# Fitting a nanobody to an acidic patch on a NUDIX hydrolase

A surface crowded with glutamates poses a chemical problem: carboxylates are comfortable in water, and covering them has a cost. This site, on a NUDIX family hydrolase from Alphaproteobacteria, mixes such charges with nonpolar side chains.

Target sequence: MKSRVLNAWTELVRPMFLRPKRTQVAALCLRPATGGPEVLLITSLDTGRWIVPKGWPIEGLSGPETALQEAWEEAGVRRARVEDEPVGVFGYGKRRKNGTVEPVETYVYRMLVDEISDSYPEAGRRKLRWVAPSEAANMVQEPQLQDLLRQL

Starting nanobody: EVQLVESGGGVVQPGRSLRLSCAASGFTVSDYSMHWVRQAPGKGLEWIGNITFNGNTKYNPSLKSLVTISRDDSTNTLYLQMNSLRAEDTAIYYCARWGRGYSPGGGFEYWGKGTLVTVSS

Structure prediction before any mutation:
């Protein structure tokens, strides 16, 4: 009963009150390159859109620690030096199975990549590209993420 | 198929030590953040700690001096060493793999069935 009331709350009642946002953590992975630093983009598994590695906070881990684990699992970042404070935040709507859209706020942690592996959990499931920040800004769709990438 | 099987539980006297094992199949333990959690009778889940892909461990501050998490990559097995056991450590102990993006706020995607530890004087 309470879970069904919460679902009705989310879809029918929640707009009358401030809707709580869910928080994710993202990894802004940088590497040096001849034409300047490059950033890592990956394709999402559900839509194929270009995004940065991201996921829900891991129990017991800080934002930076979560970002490192996600970058490893999704993109093979074996070792990186991650910053302690987020460099930005972006929002997006996450589609639920019931058709509703959940607002998600994503904190972005910048990291300098020291080592990449071709053998990692999601190898072969996503496309990966290392691109200049200005090009990355044109590939992603979230306005706050675009602004963040253009400031690099 | 992902499976996690805990073992090593049983009845133990206060003050003793016990090592729990978690045999994993269907994935490589060292690729993921692997966790131990427990549930005492009538209580909610309590996080014990984890070991990350790069081998770093972190523990619940209330348990930090009493537990050690390790893994053996050659046998694909996660371990929980518990020392100086107390009656309040009586619980079902689970190993779990942290899931990606399923429920809001995240969660443990795969769990074992648990192993019961009873600390009885």
């Amino acid at each position: 009963m309470k879970s069904r009331v919460l679902n009705a709350w989310t879809e029918l009642v929640r707009p009358m009150f401030l809707r709580p946002k869910r928080t994710q953590v993202a990894a802004l992975c940088l590497r040096p390159a001849t034409g300047g630093p490059e950033v890592l983009l990956i394709t999402s598994l559900d839509t194929g859109r270009w995004i940065v590695p991201k996921g829900w906070p891991i129990e017991g881990l800080s934002g930076p620690e979560t970002a490192l684990q996600e970058a490893w699992e999704e993109a093979g970042v074996r070792r990186a030096r991650v910053e302690d404070e987020p460099v930005g935040v972006f929002g997006y709507g996450k589609r639920r199975k019931n058709g509703t859209v959940e607002p998600v706020e994503t904190y972005v942690y910048r990291m300098l990549v020291d080592e990449i592996s071709d053998s990692y959990p999601e190898a072969g499931r996503r496309k990966l590209r290392w691109v200049a920040p200005s090009e990355a800004a044109n590939m992603v769709q979230e306005p706050q993420l675009q602004d963040l990438l253009r400031q690099l | 198929e992902v499976q996690l099987v805990e073992s090593g539980g049983g009845v133990v006297q206060p003050g003793r030590s016990l090592r729990l094992s978690c045999a994993a199949s269907g994935f490589t333990v060292s690729d993921y953040s692997m966790h131990w959690v427990r549930q005492a009778p009538g209580k909610g889940l309590e996080w014990i700690g984890n070991i990350t892909f790069n081998g770093n461990t972190k523990y619940n501050p209330s348990l930090k001096s009493l537990v050690t998490i390790s893994r053996d990559d050659s046998t694909n097995t996660l371990y929980l060493q518990m020392n100086s056991l107390r009656a309040e450590d009586t619980a079902i102990y689970y190993c779990a793999r942290w899931g990606r993006g399923y429920s809001p706020g995240g969660g443990f995607e795969y769990w074992g069935k648990g192993t019961l530890v009873t600390v009885s004087s």

All structures and binding outcomes here come from computation, and none is measured. Each variant is made from the best design so far, called the template, and compared with it. Numbering is sequential along each chain, and residues belong to the binder unless assigned to the target.

## 1. p.Asp31Leu

Asp31, in CDR1, makes backbone hydrogen bonds with target Gln69 and Trp72 and rests against target Pro121. The change likely makes a looser binder than the template. Leucine leans on target Trp72 and Pro121, but both it and Phe53 lack the earlier hydrogen bonds to target Gln69, a loss the packing apparently cannot repay.

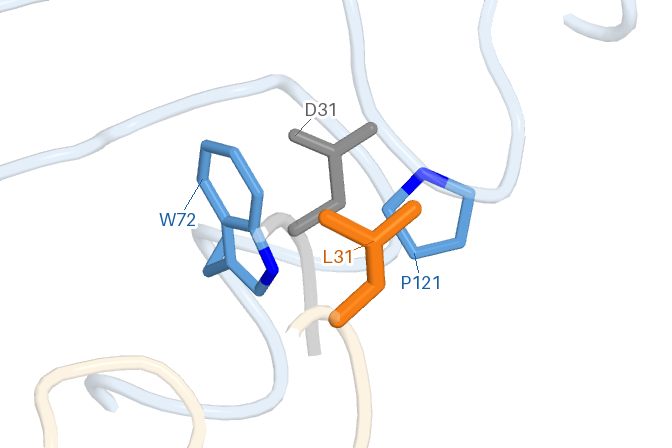
p.Asp31Leu beside target Trp72 and Pro121, with the old side chain gray, the new one orange and target residues blue. In every panel, a dashed line is a polar contact in that particular model; the description keeps to bonds found in a majority of the models.

## 2. p.Ser33Asp

Ser33, also in CDR1, sits against target Gln69. Think of this change as a large predicted downgrade to binding. No reliable pose emerges, though a carboxylate plausibly fares badly in a snug spot on an acidic surface.

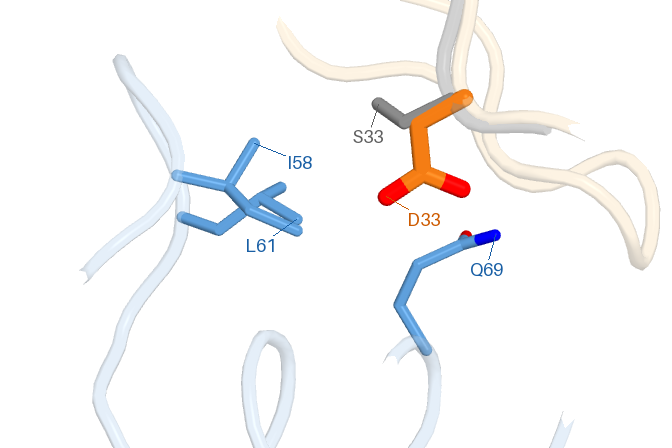
p.Ser33Asp laid onto the template's pose, near target Ile58, Leu61 and Gln69.

## 3. p.Asp31Ile + p.Arg100Asn + p.Gly106Tyr

Asp31 bonds to target Gln69 and Trp72. In CDR3, Arg100 forms salt bridges with target Glu70, Glu74 and Glu122, and Gly106 grazes target Trp56. Together the changes make for a far worse predicted binder, with no dependable pose. Losing the positive charge is a reasonable suspect, but its share cannot be separated.

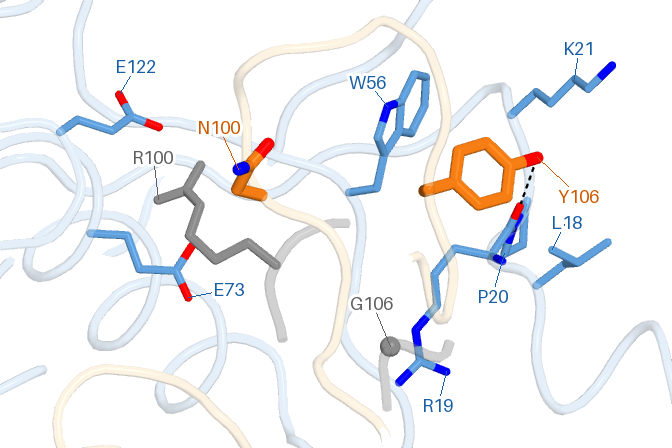
p.Arg100Asn and p.Gly106Tyr, with target residues including Trp56, Glu73 and Glu122.

## 4. p.Thr52Phe

Thr52, in CDR2, contacts target Leu61. Given this change, predicted binding drops. The ring reaches target Glu65 as well as Leu61, and the binder moves, which suggests that the added bulk fits poorly.

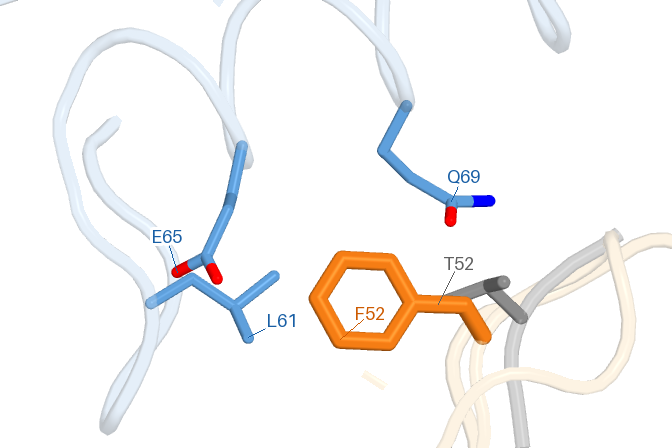
p.Thr52Phe near target Leu61, Glu65 and Gln69.

## 5. p.Phe108Trp

Phe108, in CDR3, only brushes target Glu59. The computed call on binding is favorable, and this variant becomes the template. Tryptophan settles against that glutamate, and in the adjusted pose Arg100 gains a salt bridge to target Glu73. The larger ring may help both directly and by reseating the binder.

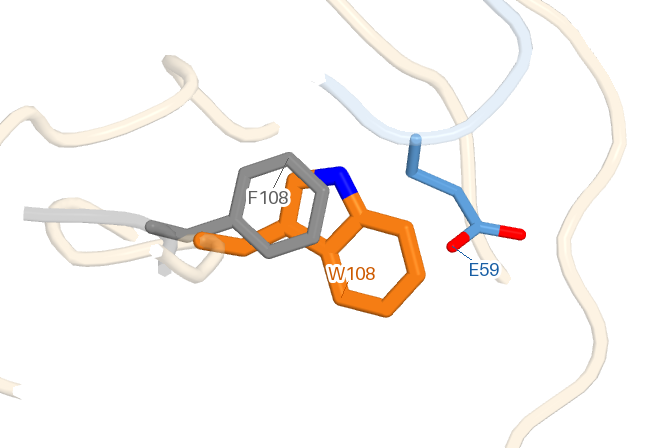
p.Phe108Trp beside target Glu59.

## 6. p.Pro104Arg

Pro104, in CDR3, skims target Arg22, Trp56, Arg96 and Glu102. The change is likely a wash, so the template stays. Arginine just reaches target Arg22, while a shift brings Phe53 against target Arg78. Neither side chain at 104 seems to contribute much.

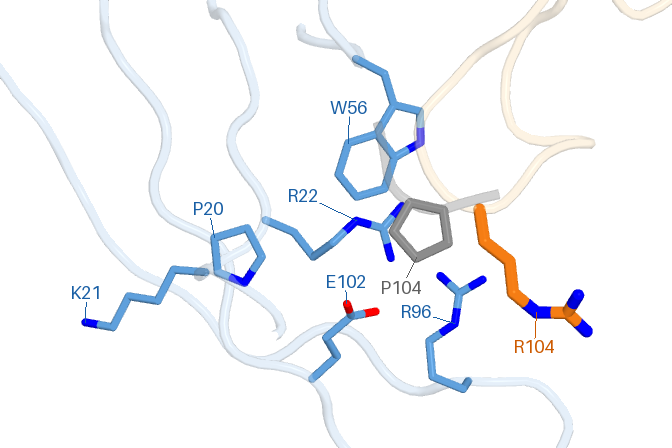
p.Pro104Arg, with target residues including Arg22, Trp56, Arg96 and Glu102.

## 7. p.Tyr32His + p.Thr52Tyr + p.Trp98Gly

Tyr32 in CDR1 lies against target Glu73 and Pro121, Thr52 meets target Leu61, and Trp98 in CDR3 covers target Pro57, Ile58 and Glu59. The combination likely makes a much looser binder, and it cannot be placed confidently. Removing the broad indole could leave a gap, although either other change may also hurt.

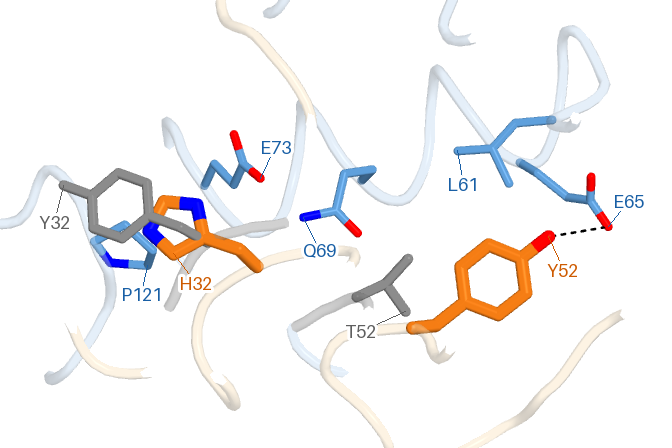
p.Thr52Tyr and p.Tyr32His near target Leu61, Glu65, Gln69, Glu73 and Pro121.

## 8. p.Phe53Val

Phe53, in CDR2, lies across helical target residues Leu68, Gln69 and Trp72, with a backbone hydrogen bond to the glutamine. Think of valine as a severe downgrade to modelled binding. No trustworthy pose remains. Valine is also hydrophobic, so the ring's reach and flat face probably matter.

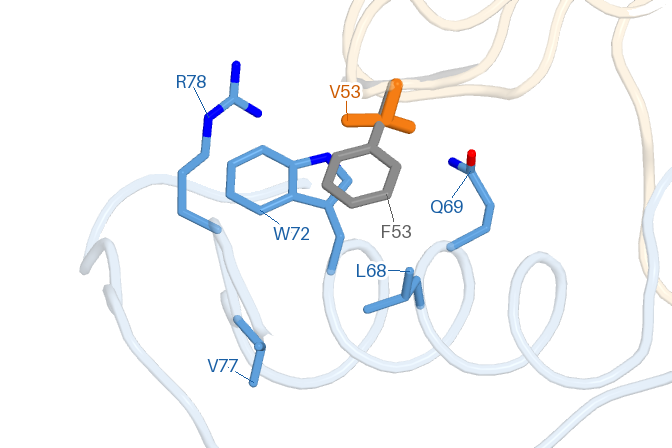
p.Phe53Val laid onto the template's pose, near target Leu68, Gln69, Trp72, Val77 and Arg78.

## 9. p.Asn50Gly + p.Arg100Lys + p.Gly105Leu

Asn50 in CDR2 grazes target Glu59 and Leu61, and Gly105 in CDR3 grazes target Trp56 and Pro57. Arg100 pairs with target Glu70, Glu73, Glu74 and Glu122 but sits near the like charge of target Arg126. These changes make for a better predicted binder, and all enter the template.

Lys100 keeps the salt bridges without that close approach. Leu105 meets target Trp9, Gly50 has no steady partner, and the shifted pose sets Ser33 against target Ile58 and Gln69. Reduced repulsion and new packing are both plausible causes, but no change is tested alone.

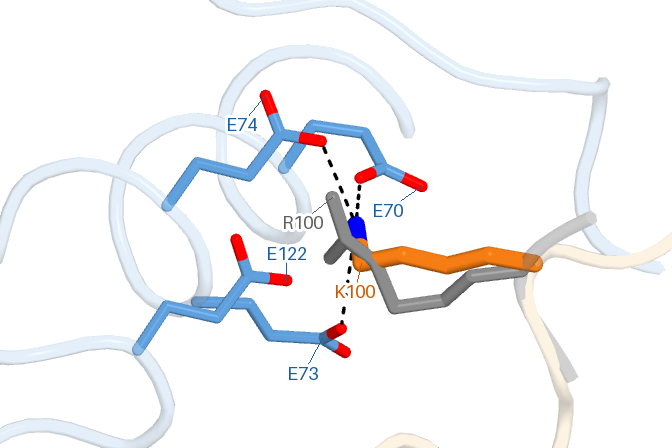
p.Arg100Lys among target Glu70, Glu73, Glu74 and Glu122, with the old binder laid onto the new pose.

## 10. p.Pro104Arg

In this template, Pro104 rests on target Arg14. Predicted binding stays level, and proline is retained. Arginine finds no lasting contact. As the pose moves, Tyr102 gains target Trp56 and Leu105 loses target Trp9, perhaps an even trade.

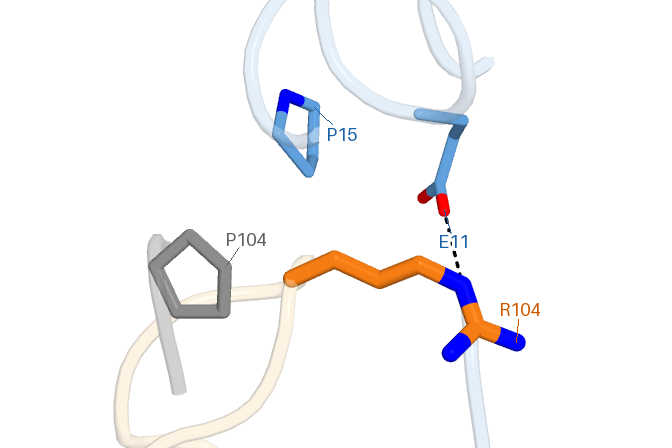
p.Pro104Arg near target Glu11 and Pro15, with the old binder laid onto the new pose.

## 11. p.Tyr102Asp

Tyr102, in CDR3, leans on target Pro20. The computed call is neutral, leaving the template unchanged. Aspartate hydrogen-bonds to target Trp56, while Ser33 slips off target Ile58. The new bond may offset the lost packing.

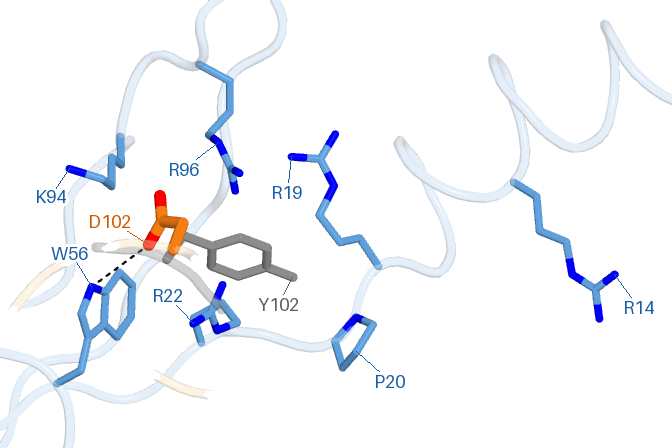
p.Tyr102Asp, with target residues including Pro20, Arg22, Trp56 and Arg96.

## 12. p.Thr52Gln + p.Tyr102Ile + p.Trp108Asn

Thr52, Tyr102 and Trp108 contact target Leu61, Pro20 and Glu59, respectively. This set is likely a major setback. The binder shifts, Gln52 only brushes target Gln69 and Glu73, and neither Ile102 nor Asn108 holds a contact. Tyr32, Ser33 and His35 also lose packing, suggesting that the disruption spreads across the interface.

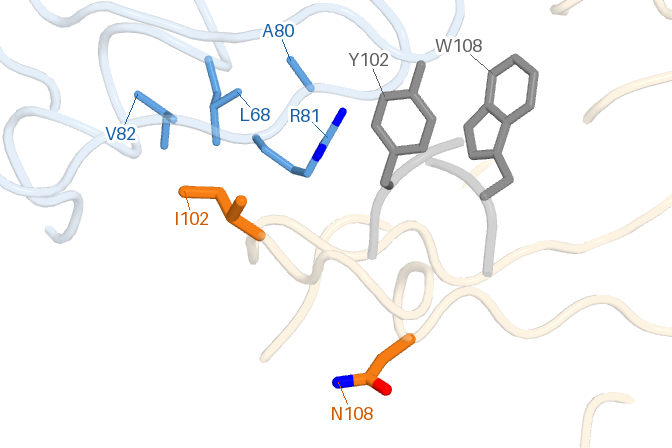
p.Tyr102Ile and p.Trp108Asn with target Leu68, Ala80, Arg81 and Val82, the old binder laid onto the new pose.

## 13. p.Asp31Ile

Asp31 still bonds to target Gln69 and Trp72 and touches target Pro121. Isoleucine likely makes the binder far looser. Like leucine, it adds packing against target Trp72 but gives up the bond to target Gln69. The pose moves, and new backbone bonds from Gly99 and Gly107 to target Arg19 do not rescue it. Aspartate may help hold CDR1 in a suitable shape.

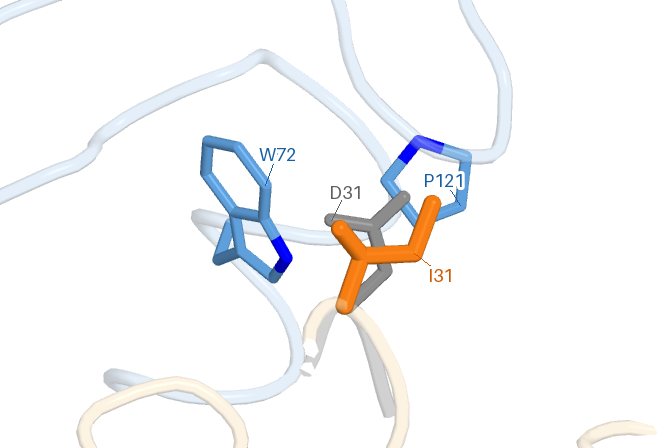
p.Asp31Ile beside target Trp72 and Pro121.

## 14. p.Asp31Arg + p.Ser33Arg + p.Lys58Ala

Asp31 and Ser33 both engage target Gln69, while Lys58 in CDR2 touches target Gly60 and forms a salt bridge with target Glu65. Think of this trio as a steep predicted downgrade, with no credible pose. Crowding in CDR1 and the lost salt bridge could each contribute. Extra positive charge does not automatically suit an acidic site.

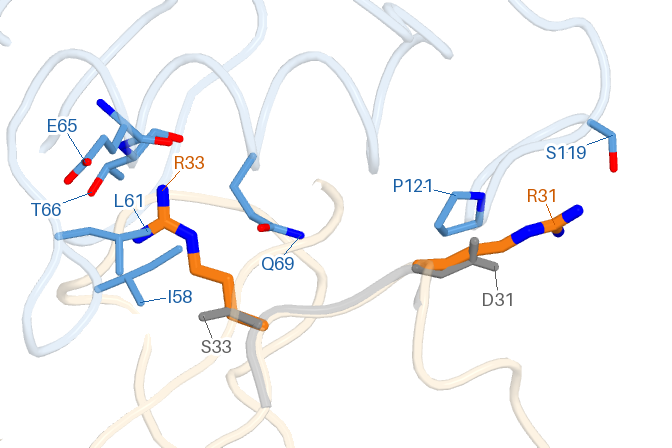
p.Ser33Arg and p.Asp31Arg laid onto the template's pose, with target residues including Ile58, Gln69 and Pro121.

## 15. p.Asn56Leu

Asn56, in CDR2, has no consistent contact with the target. Leucine makes for a better predicted binder and joins the template. It lies against target Glu65, possibly along the nonpolar stem of that side chain. In the shifted pose Phe53 reaches target Arg78 and Lys58 reaches target Leu61, so CDR2 appears to sit more snugly.

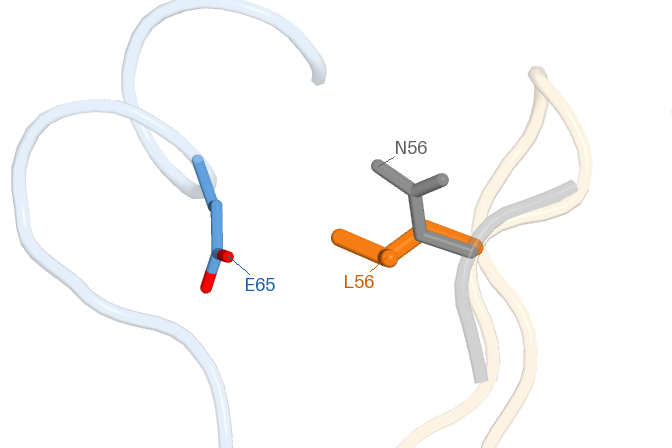
p.Asn56Leu beside target Glu65.

## 16. p.Ser103Glu

Ser103, in CDR3, lacks a steady target partner. Given the change, expected binding stays level, and the template stands. Glutamate only skims target Thr10 and Arg96, probably too lightly to matter.

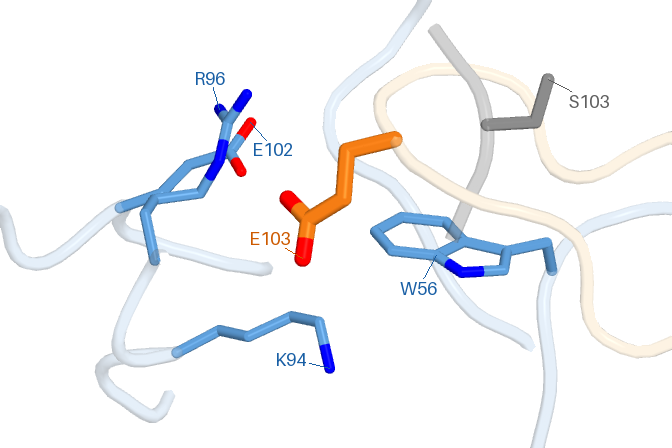
p.Ser103Glu with target Trp56, Lys94, Arg96 and Glu102, the old binder laid onto the new pose.

## 17. p.Ser103Glu + p.Pro104Arg + p.Trp108Phe

Ser103 and Pro104 hold no stable contacts, while Trp108 rests on target Glu59. The computed call is neutral, so the template is kept. Glu103 grazes target Arg22, and Arg104 and Phe108 graze target Glu59. The contacts do not explain why surrendering tryptophan costs nothing evident here; its advantage may depend on the surrounding sequence.

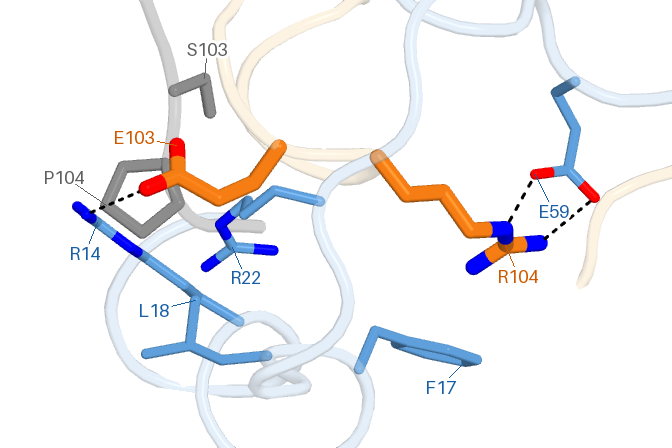
p.Pro104Arg and p.Ser103Glu with target residues including Arg22 and Glu59, the old binder laid onto the new pose.

## What this target wants from a binder

The best design is variant 15, carrying p.Asn50Gly + p.Asn56Leu + p.Arg100Lys + p.Gly105Leu + p.Phe108Trp. It is predicted to bind far better than the start, with a confidently modelled interface.

Final sequence: EVQLVESGGGVVQPGRSLRLSCAASGFTVSDYSMHWVRQAPGKGLEWIGGITFNGLTKYNPSLKSLVTISRDDSTNTLYLQMNSLRAEDTAIYYCARWGKGYSPLGGWEYWGKGTLVTVSS

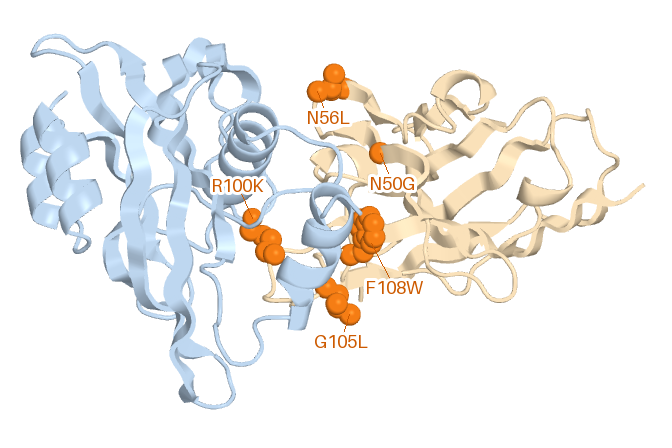
The whole final complex, with the target pale blue, the binder pale orange and side chains that differ from the start as orange spheres.

The predictions favor a positive charge at 100 amid target Glu70, Glu73, Glu74 and Glu122, and another at 58 facing target Glu65; both are lysines in the best design. They favor broad rings, with Phe53 across the target helix, Tyr32 on target Glu73 and Pro121, and Trp98 over the target loop from Pro57 to Glu59. His35, framework Trp47 and Trp108 also gather around target Glu59, though the benefit of Trp108 seems conditional. Asp31, Ser33 and Thr52 are best left compact and polar, while leucine adds useful packing at 56.

Positions 102 to 104 tolerate the charged replacements tried, without predicted gain. The predictions argue against aliphatic residues at 31, an acid at 33, a bulky ring at 52 and a small side chain at 53.